# Antibody Fv variants against a molluscan protein-disulfide reductase

Target, a protein-disulfide reductase from Mollusca: MALEKLSGKVVKKGKDVDLSEFDVVGLYFSAHWCPPCRGFTPELAKFYETPGERAPGTKFEIVFISSDRDQGSFDEYYGEMPWAALKFDERDTKTELAGMFQVRGIPTLVILDGKTGETLDAQARNTVMEMIDAKDFNKDKWGK

Starting Fv, with VH and VL each numbered sequentially: VH: EVQLVESGGGLIQPGGSLRLSCAASNFTFSDYKMSWVRQAPGKGLEWVSVITWDDKAYYADSVKGRFTISRDNSKNTLYLQMNSLRAEDTAVYYCARDITGFLVYWGQGTLVTVSS VL: DIQMTQSPSSVSASVGDRVTITCRASQGIDYLLAWYQQKPGKAPKLLIMAANFLDSGVPSRFSGSGSGTDFTLTISSLQPEDFATYYCQQSYSRPKLTFGPGTKVDIK

Modelled complex:
């Protein structure tokens, strides 16, 4: 459902991304103008880049879902991120996903099963911070 | 275990040129914005320059036209070409990984001394 | 350009003291302020992002507060390893970044 709405609309640094290749997919709702987002994005990058020790083969991707006001602001902020993004002009898709996951504020991180689209964690911002503090970077945590 | 290691500092006469390097490891270097920051002996920190993942470069007014920031993603290396050096450019030069304007990881620095 | 000031320029303190450092911006910068710690001969270390967001691994005795033009770094109970110079830095005027002049925390 959510993954189907993203099909053909996700890029990573100019290349199309097929989300079906990943075991775990994060939807990251964020914006450049949002100060808490500016603090969380660097922490999420630490989590994203650090391989997990228990399940090193788990394929994990994050898709930035922007609430920025224009393409220029989106481009500037996305340039800070190592992961994939929903194309900015897909404003209807962004609105649909925010409604589907009841996103009431940003930053919000939603974790999906990459094969089924099942929501594994709808409030994963806190989970990521707890995992970093515990020095746990295993992306298979949400497969439980 | 992000690592940033600067090199290329040394003693140079005013008007001379140096090229600093910053070797990056343990992260996807090509995805990140990188900054240079300097610190004159006994003084505070001064931002010098930044280069984006797509090679857009920006400079502090004090170095515009004299310094050029660049990157080689195939070598995971950041560069700072410093021309027309002045005594006031004497400093320890740090490279840093810049995320949303916050300098999350820093190298250990390399000293540039500009003296006759 | 956005000018950053810090107060005090230095402070002498004992282990266990509460230390407060202030940072002031010449114009509003929302929450877009960082704090760094630097020990002699070492690179700076990020402590706080976005005014009050602790970097991972930073001890909970460090806290940040403020918005707009006035910001505070607090060390609730000073430890021996906290004797250092502390810098604030604005990221509001990106790509240009501006640091404060620093506050040196010395042993009394």
């Amino acid at each position: 459902m959510a993954l189907e709405k993203l099909s053909g609309k996700v890029v990573k640094k100019g290349k199309d991304v097929d989300l079906s290749e990943f075991d775990v997919v994060g939807l990251y709702f964020s914006a450049h103008w949002c100060p808490p987002c500016r603090g969380f994005t660097p922490e999420l990058a630490k989590f994203y880049e650090t391989p997990g020790e228990r399940a090193p083969g788990t394929k994990f991707e994050i898709v930035f879902i922007s609430s920025d006001r224009d393409q220029g602001s989106f481009d500037e902020y996305y340039g800070e991120m190592p992961w994939a993004a929903l194309k900015f002009d897909e404003r209807d898709t962004k609105t649909e996903l925010a409604g589907m996951f009841q996103v009431r504020g940003i930053p919000t991180l939603v974790i999906l099963d990459g094969k089924t689209g099942e929501t594994l964690d709808a409030q994963a911002r806190n989970t990521v911070m707890e995992m970093i503090d515990a020095k746990d970077f295993n992306k298979d945590k949400w497969g439980k | 275990e992000v690592q940033l290691v600067e090199s290329g500092g040394g003693l140079i006469q005013p008007g001379g040129s140096l090229r600093l390097s910053c070797a990056a490891s343990n992260f996807t270097f090509s995805d990140y914005k990188m900054s240079w920051v300097r610190q004159a002996p006994g003084k505070g920190l001064e931002w010098v320059s930044v280069i984006t993942w797509d090679d857009k470069a920006y400079y502090a007014d004090s170095v515009k036209g004299r310094f050029t920031i660049s990157r080689d993603n195939s070598k995971n290396t950041l560069y700072l070409q410093m021309n027309s050096l002045r005594a006031e450019d004497t400093a320890v030069y740090y490279c840093a990984r810049d995320i949303t304007g916050f300098l999350v990881y820093w190298g250990q620095g390399t000293l540039v001394t500009v003296s006759s | 350009d956005i000018q950053m000031t810090q107060s005090p320029s230095s402070v002498s303190a004992s282990v266990g003291d509460r230390v407060t450092i202030t940072c002031r911006a010449s114009q509003g910068i929302d929450y877009l302020l960082a704090w760094y710690q630097q020990k002699p001969g070492k690179a700076p270390k990020l402590l706080i992002m976005a005014a009050n967001f602790l970097d991972s691994g930073v001890p909970s005795r460090f806290s940040g507060s403020g918005s707009g033009t006035d910001f505070t770094l607090t060390i609730s109970s000073l430890q021996p390893e906290d004797f250092a110079t502390y810098y604030c830095q604005q990221s509001y005027s990106r790509p240009k970044l501006t640091f404060g002049p620093g506050t040196k925390v010395d042993i009394k």

All structures and binding outcomes here were predicted by computation, and none was measured.

## VL D55E

The VL D55E candidate was predicted to be strongly detrimental relative to the starting design, the initial reference. VL Asp55 had formed a salt bridge with target Lys46 while lying near target Glu43. Glutamate gave no reliable pose; its longer reach may have worsened the repulsion from Glu43.

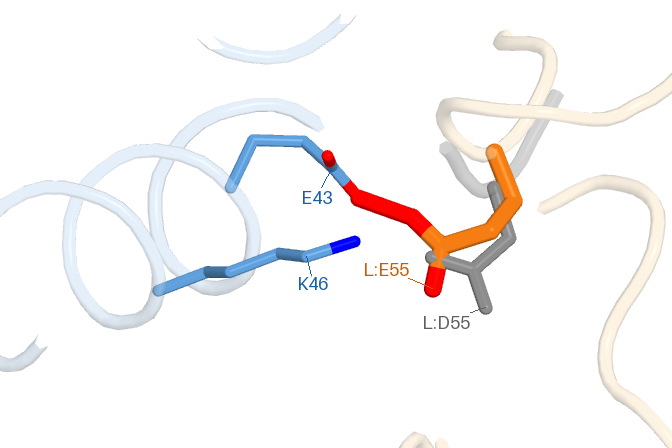
VL D55E beside target Glu43 and Lys46, with the old side chain gray, the new one orange and target residues blue. The close-ups each come from a single predicted structure, whose polar contacts are dashed; some don't hold up in repeat predictions, and the text doesn't count them.

## VH F102D/VL M49T

Introducing VH F102D/VL M49T lowered predicted binding. VH Phe102 had rested against target Arg38, and the framework residue VL Met49 against target Pro42 and Glu43. The candidate could not be placed with confidence. Both changes removed nonpolar surface, and either could have been responsible.

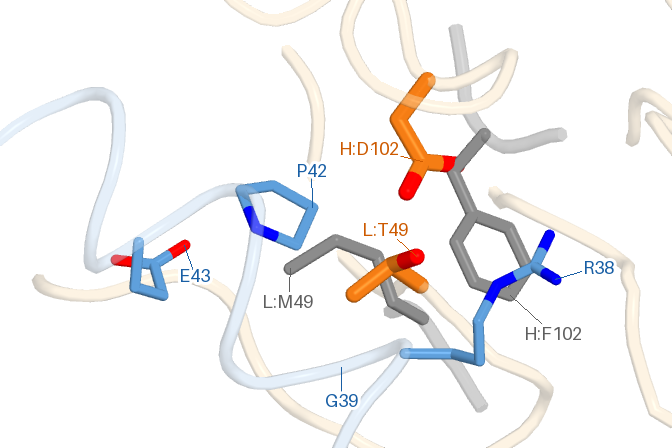
VH F102D/VL M49T with target Arg38, Gly39, Pro42 and Glu43.

## VL F53Y

The predicted effect of VL F53Y on binding was negative. VL Phe53 had covered target Gly39, Phe40, Glu43 and Met129. Tyrosine left the pose uncertain, perhaps because this patch offered its hydroxyl neither room nor a partner.

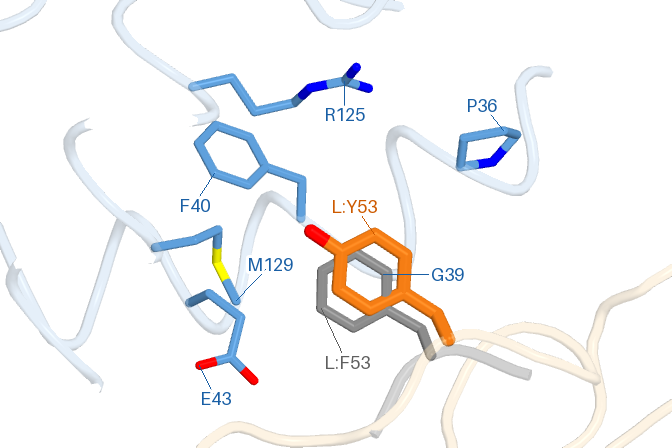
VL F53Y with target Gly39, Phe40, Glu43 and Met129.

## VH R97A/VL Y31R

The outcome of VH R97A/VL Y31R was a large loss of predicted binding. The changes removed the salt bridge from VH Arg97 to target Glu49 and the VL Tyr31 ring that lay on target Pro35. No dependable pose emerged, and their separate costs remained unknown.

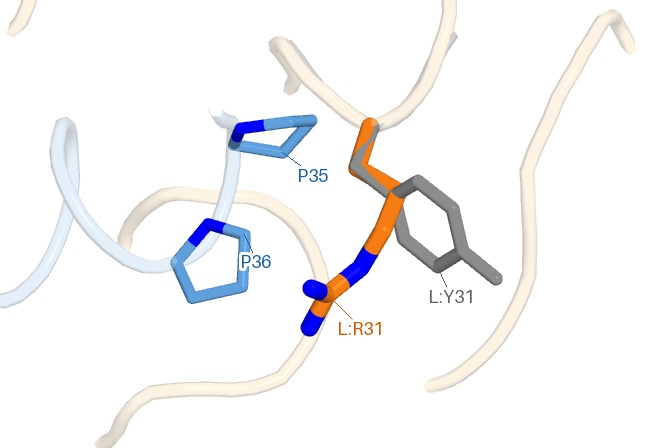
VL Y31R, laid onto the reference pose, near target Pro35 and Pro36.

## VH W53V

VH W53V was computed to be highly detrimental. VH Trp53, in CDR-H2, had leaned on target Lys13 and Gly79. Valine yielded no settled pose, and was probably too short to replace a flat ring against the exposed glycine backbone.

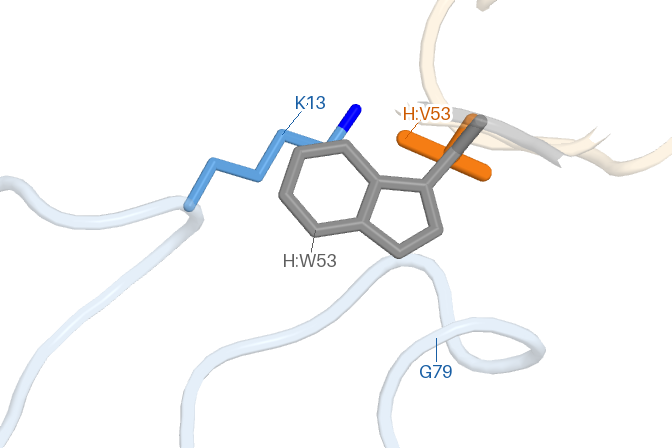
VH W53V with target Lys13 and Gly79.

## VH W53Q

Introducing VH W53Q sharply lowered predicted binding. Glutamine was longer and more polar than valine, yet again left the complex poorly defined. Reach alone apparently could not replace the ring at target Lys13 and Gly79.

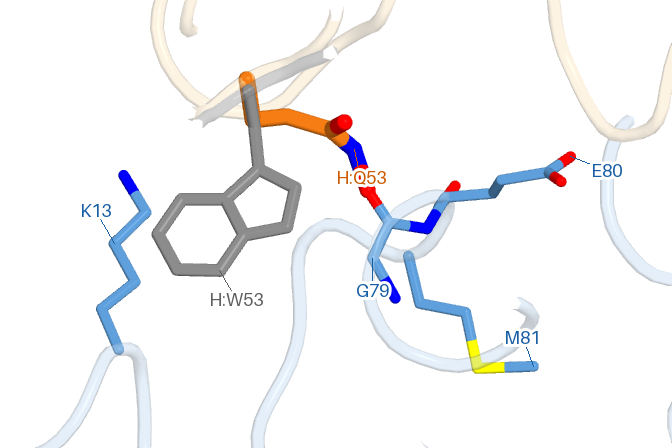
VH W53Q with target Lys13, Gly79, Glu80 and Met81.

## VH I99L

The modelled effect of VH I99L was strongly negative. VH Ile99, in CDR-H3, had sat against target Pro42. Leucine has the same size but branches farther out, suggesting that shape mattered, although no trustworthy pose was available to confirm this.

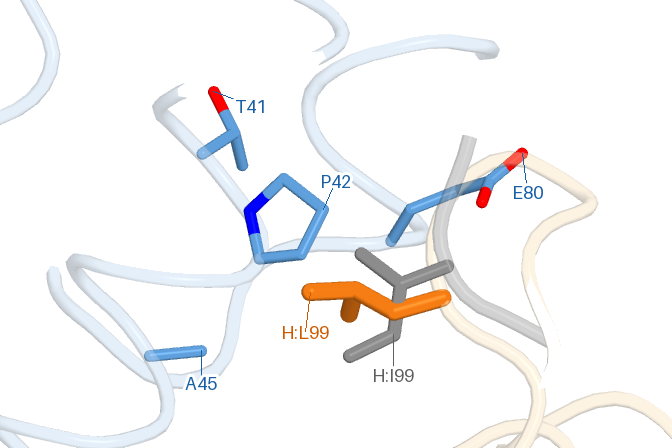
VH I99L with target Thr41, Pro42, Ala45 and Glu80.

## VH T100L

The outcome of VH T100L was a large gain in predicted binding, and this candidate became the reference. VH Thr100 had nestled among target Arg38, Thr41, Tyr77 and Glu80. Leucine kept that packing and the backbone hydrogen bond to Glu80, and also reached target Pro42. Hydrogen bonding to Arg38 disappeared, as did the packing of VL Arg94 on target His32. Fuller nonpolar filling of the pocket probably outweighed those losses.

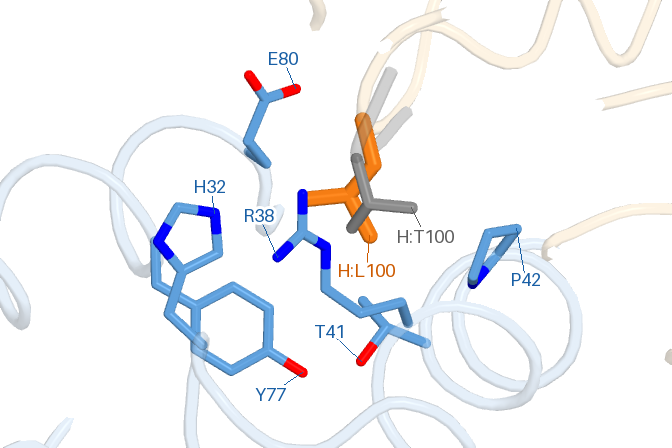
VH T100L among target Arg38, Thr41, Pro42, Tyr77 and Glu80.

## VH K33Y

The VH K33Y candidate was predicted to be detrimental. Tyrosine still touched target Glu80 but could not reproduce the salt bridge made by VH Lys33, and VL Arg94 lost its bridge to target Glu76. This acidic patch seemed to prefer charge pairing to added bulk.

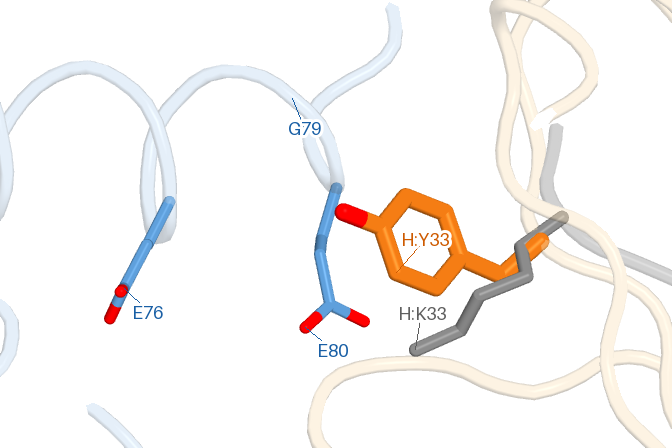
VH K33Y with target Glu76, Gly79 and Glu80.

## VH D31L

Introducing VH D31L raised predicted binding, and the change was carried forward. VH Asp31 had touched target Pro82 while holding its negative charge near target Glu49. Leucine retained Pro82 and added packing against target Lys13. Relief of repulsion and the extra nonpolar contact may both have helped.

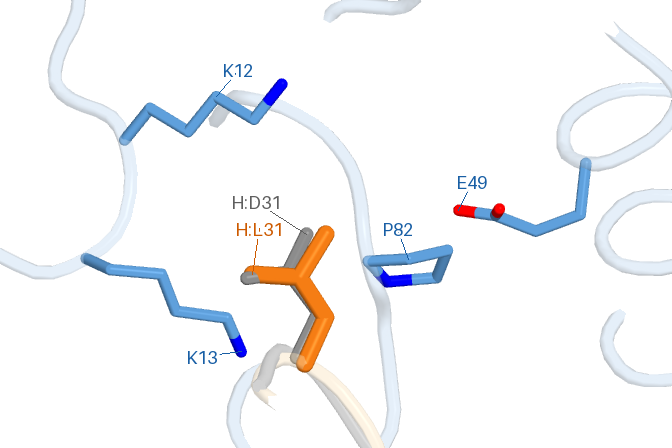
VH D31L with target Lys13, Glu49 and Pro82.

## VL L32Y/D55K

The predicted effect of VL L32Y/D55K was positive, and both changes entered the reference. VL Tyr32 preserved leucine's packing on target Arg38, hydrogen-bonded to it and reached target His32. VL Lys55 escaped the like charge of target Glu43 but traded a salt bridge with target Lys46 for likely repulsion.

Elsewhere, hydrogen bonds from VH Thr28 to target Glu49 and from VL Arg94 to target His32 were lost, along with VH Tyr105 packing on target Lys46. The tyrosine contacts looked favorable, but neither change was tested alone, so neither could be credited.

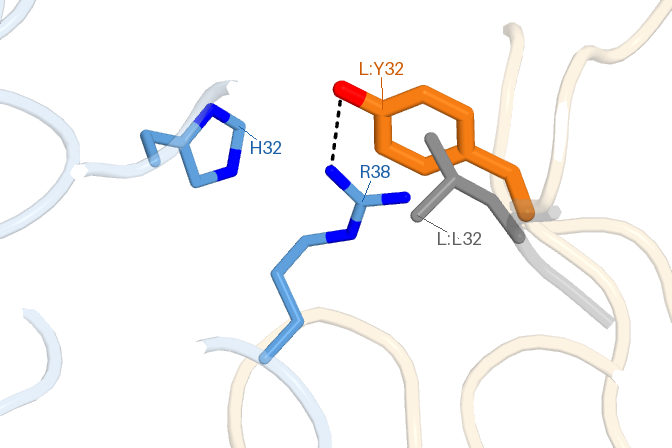
VL L32Y with target His32 and Arg38.

## VH Y32N/W53H

The outcome of VH Y32N/W53H was no real change in predicted binding, so the reference stood. VH Tyr32 had hydrogen-bonded to target Glu49 and packed against it and Pro82, whereas asparagine only grazed Glu49. VH His53 kept a ring on target Gly79 and added a hydrogen bond to its backbone.

VL Ser56 and Gly57 gained contacts with target Ile132 and Asp133, respectively. Meanwhile VH Leu31 left target Pro82, VL Phe53 left target Glu43, and VL Tyr32 lost its hydrogen bond to target Arg38. Gains and losses may have cancelled.

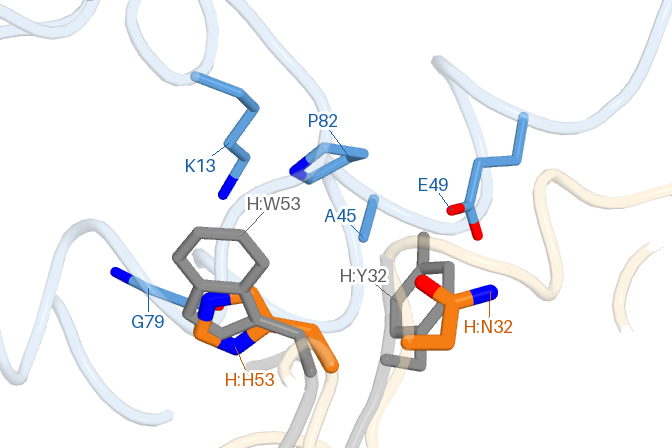
VH Y32N/W53H with target Lys13, Glu49, Gly79 and Pro82.

## VL F53G

VL F53G was computed to be severely detrimental. Glycine made no consistent contact where the ring had spanned target Gly39, Phe40, Glu43 and Met129. Together with the tyrosine result, this suggested a need for a closely fitting nonpolar ring.

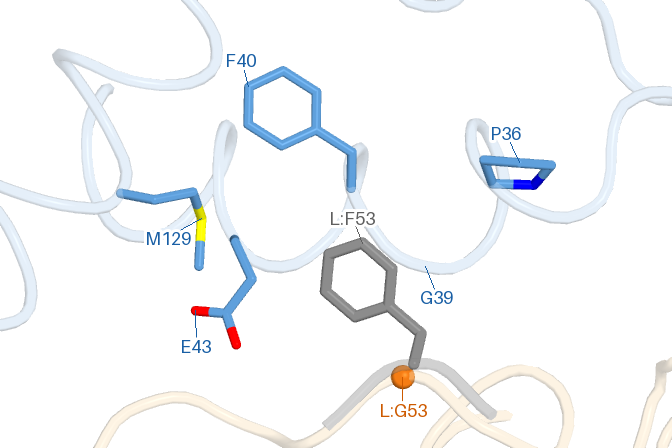
VL F53G with target Gly39, Phe40, Glu43 and Met129.

## VH L31V

Introducing VH L31V left predicted binding about the same, and leucine was retained. Valine also touched target Lys13 and Pro82, while VH Thr28 regained its backbone hydrogen bond to target Glu49. Either aliphatic side chain appeared sufficient here.

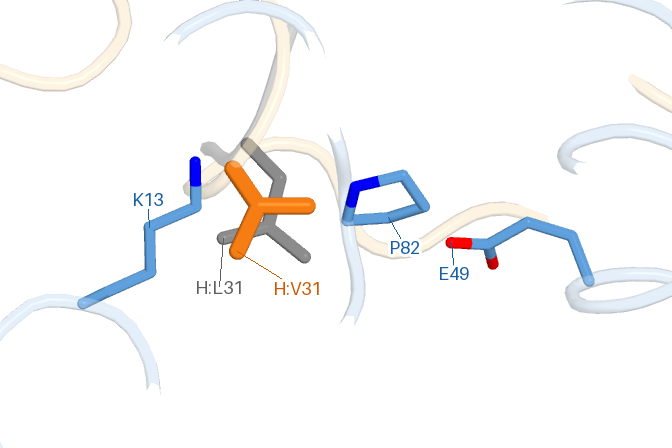
VH L31V with target Lys13, Glu49 and Pro82.

## VH L100R

The modelled effect of VH L100R was strongly negative. Leucine had fitted among target Arg38, Thr41, Pro42, Tyr77 and Glu80; arginine produced no reliable pose. Despite the nearby glutamate, a long cation was probably hard to bury beside Arg38.

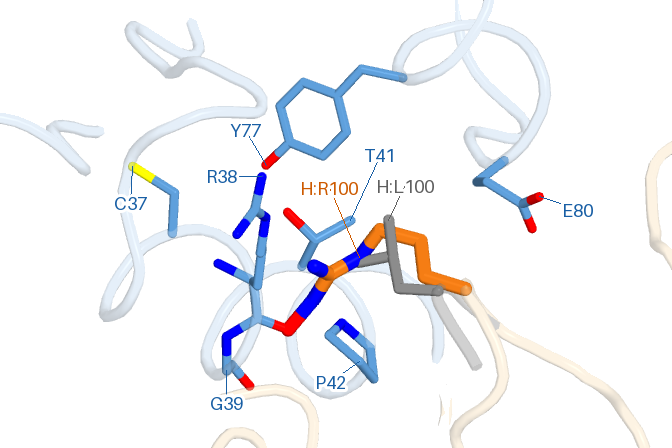
VH L100R among target Arg38, Thr41, Pro42, Tyr77 and Glu80.

## VL A50G/S56T

The outcome of VL A50G/S56T was a loss of predicted binding. VL Ala50 had only brushed target Pro35 and Gly39, and glycine held no lasting contact. VL Thr56 kept serine's hydrogen bonding to target Glu43 and added packing on target Ile132 and Asp133. These contacts did not explain the decline.

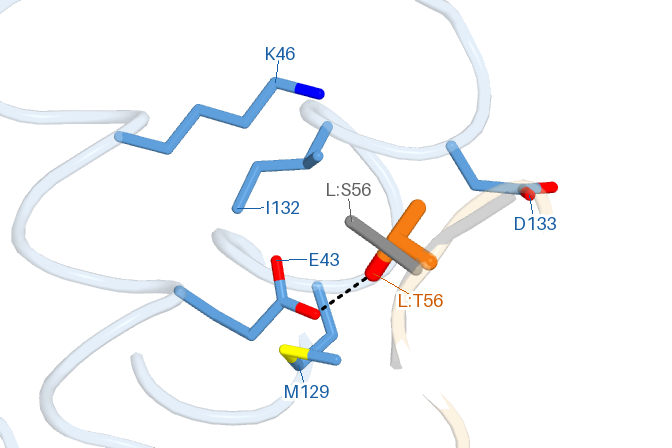
VL S56T with target Glu43, Ile132 and Asp133.

## VL M49W

The VL M49W candidate was predicted to be highly detrimental. Flexible VL Met49 had lain along target Gly39, Pro42 and Glu43. With tryptophan the pose became uncertain, plausibly because the rigid indole crowded the target helix.

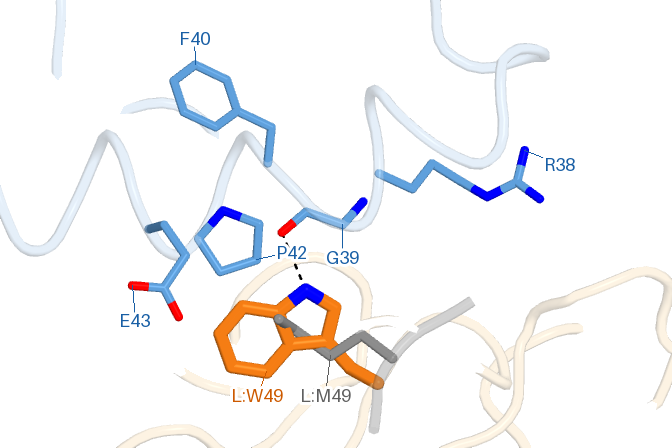
VL M49W with target Gly39, Pro42 and Glu43.

## VH D31L/T100L with VL L32Y/D55K

The best design combined VH D31L/T100L with VL L32Y/D55K. Its interface was confidently modelled, and its predicted binding was far better than that of the start.

Final sequence: VH: EVQLVESGGGLIQPGGSLRLSCAASNFTFSLYKMSWVRQAPGKGLEWVSVITWDDKAYYADSVKGRFTISRDNSKNTLYLQMNSLRAEDTAVYYCARDILGFLVYWGQGTLVTVSS VL: DIQMTQSPSSVSASVGDRVTITCRASQGIDYYLAWYQQKPGKAPKLLIMAANFLKSGVPSRFSGSGSGTDFTLTISSLQPEDFATYYCQQSYSRPKLTFGPGTKVDIK

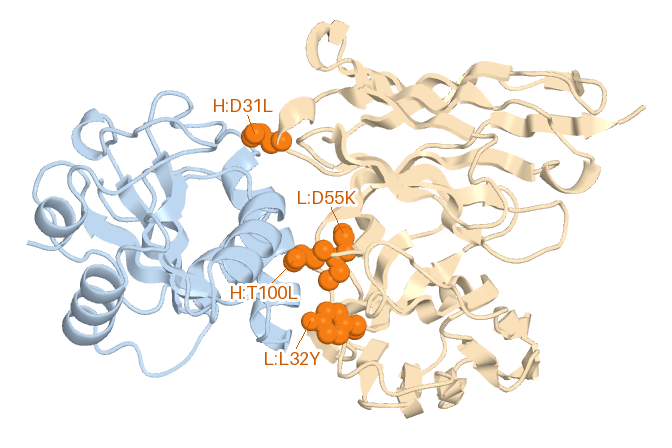
The final complex, with the target pale blue, the binder pale orange and the changed side chains as orange spheres.

## What the predictions favored

Around target Arg38 to Glu43, the predictions favored closely fitted nonpolar side chains: leucine at VH 100, isoleucine at VH 99, phenylalanine at VL 53 and methionine at VL 49. VH Phe102 and VL Tyr31 added aromatic packing, although each was changed only in a pair. VL Tyr32 and Lys55 were favored together.

Around target Gly79 to Pro82, they favored lysine at VH 33 to pair with target Glu80, leucine or valine at VH 31, and a ring at VH 53, where histidine was tolerated alongside VH Y32N.

They argued against arginine at VH 100, aspartate at VH 31, glutamate at VL 55, tryptophan at VL 49 and removing the ring at position 53 of either chain. Even VH I99L and VL F53Y lowered predicted binding, so shape seemed to matter as much as chemical class along the central target helix.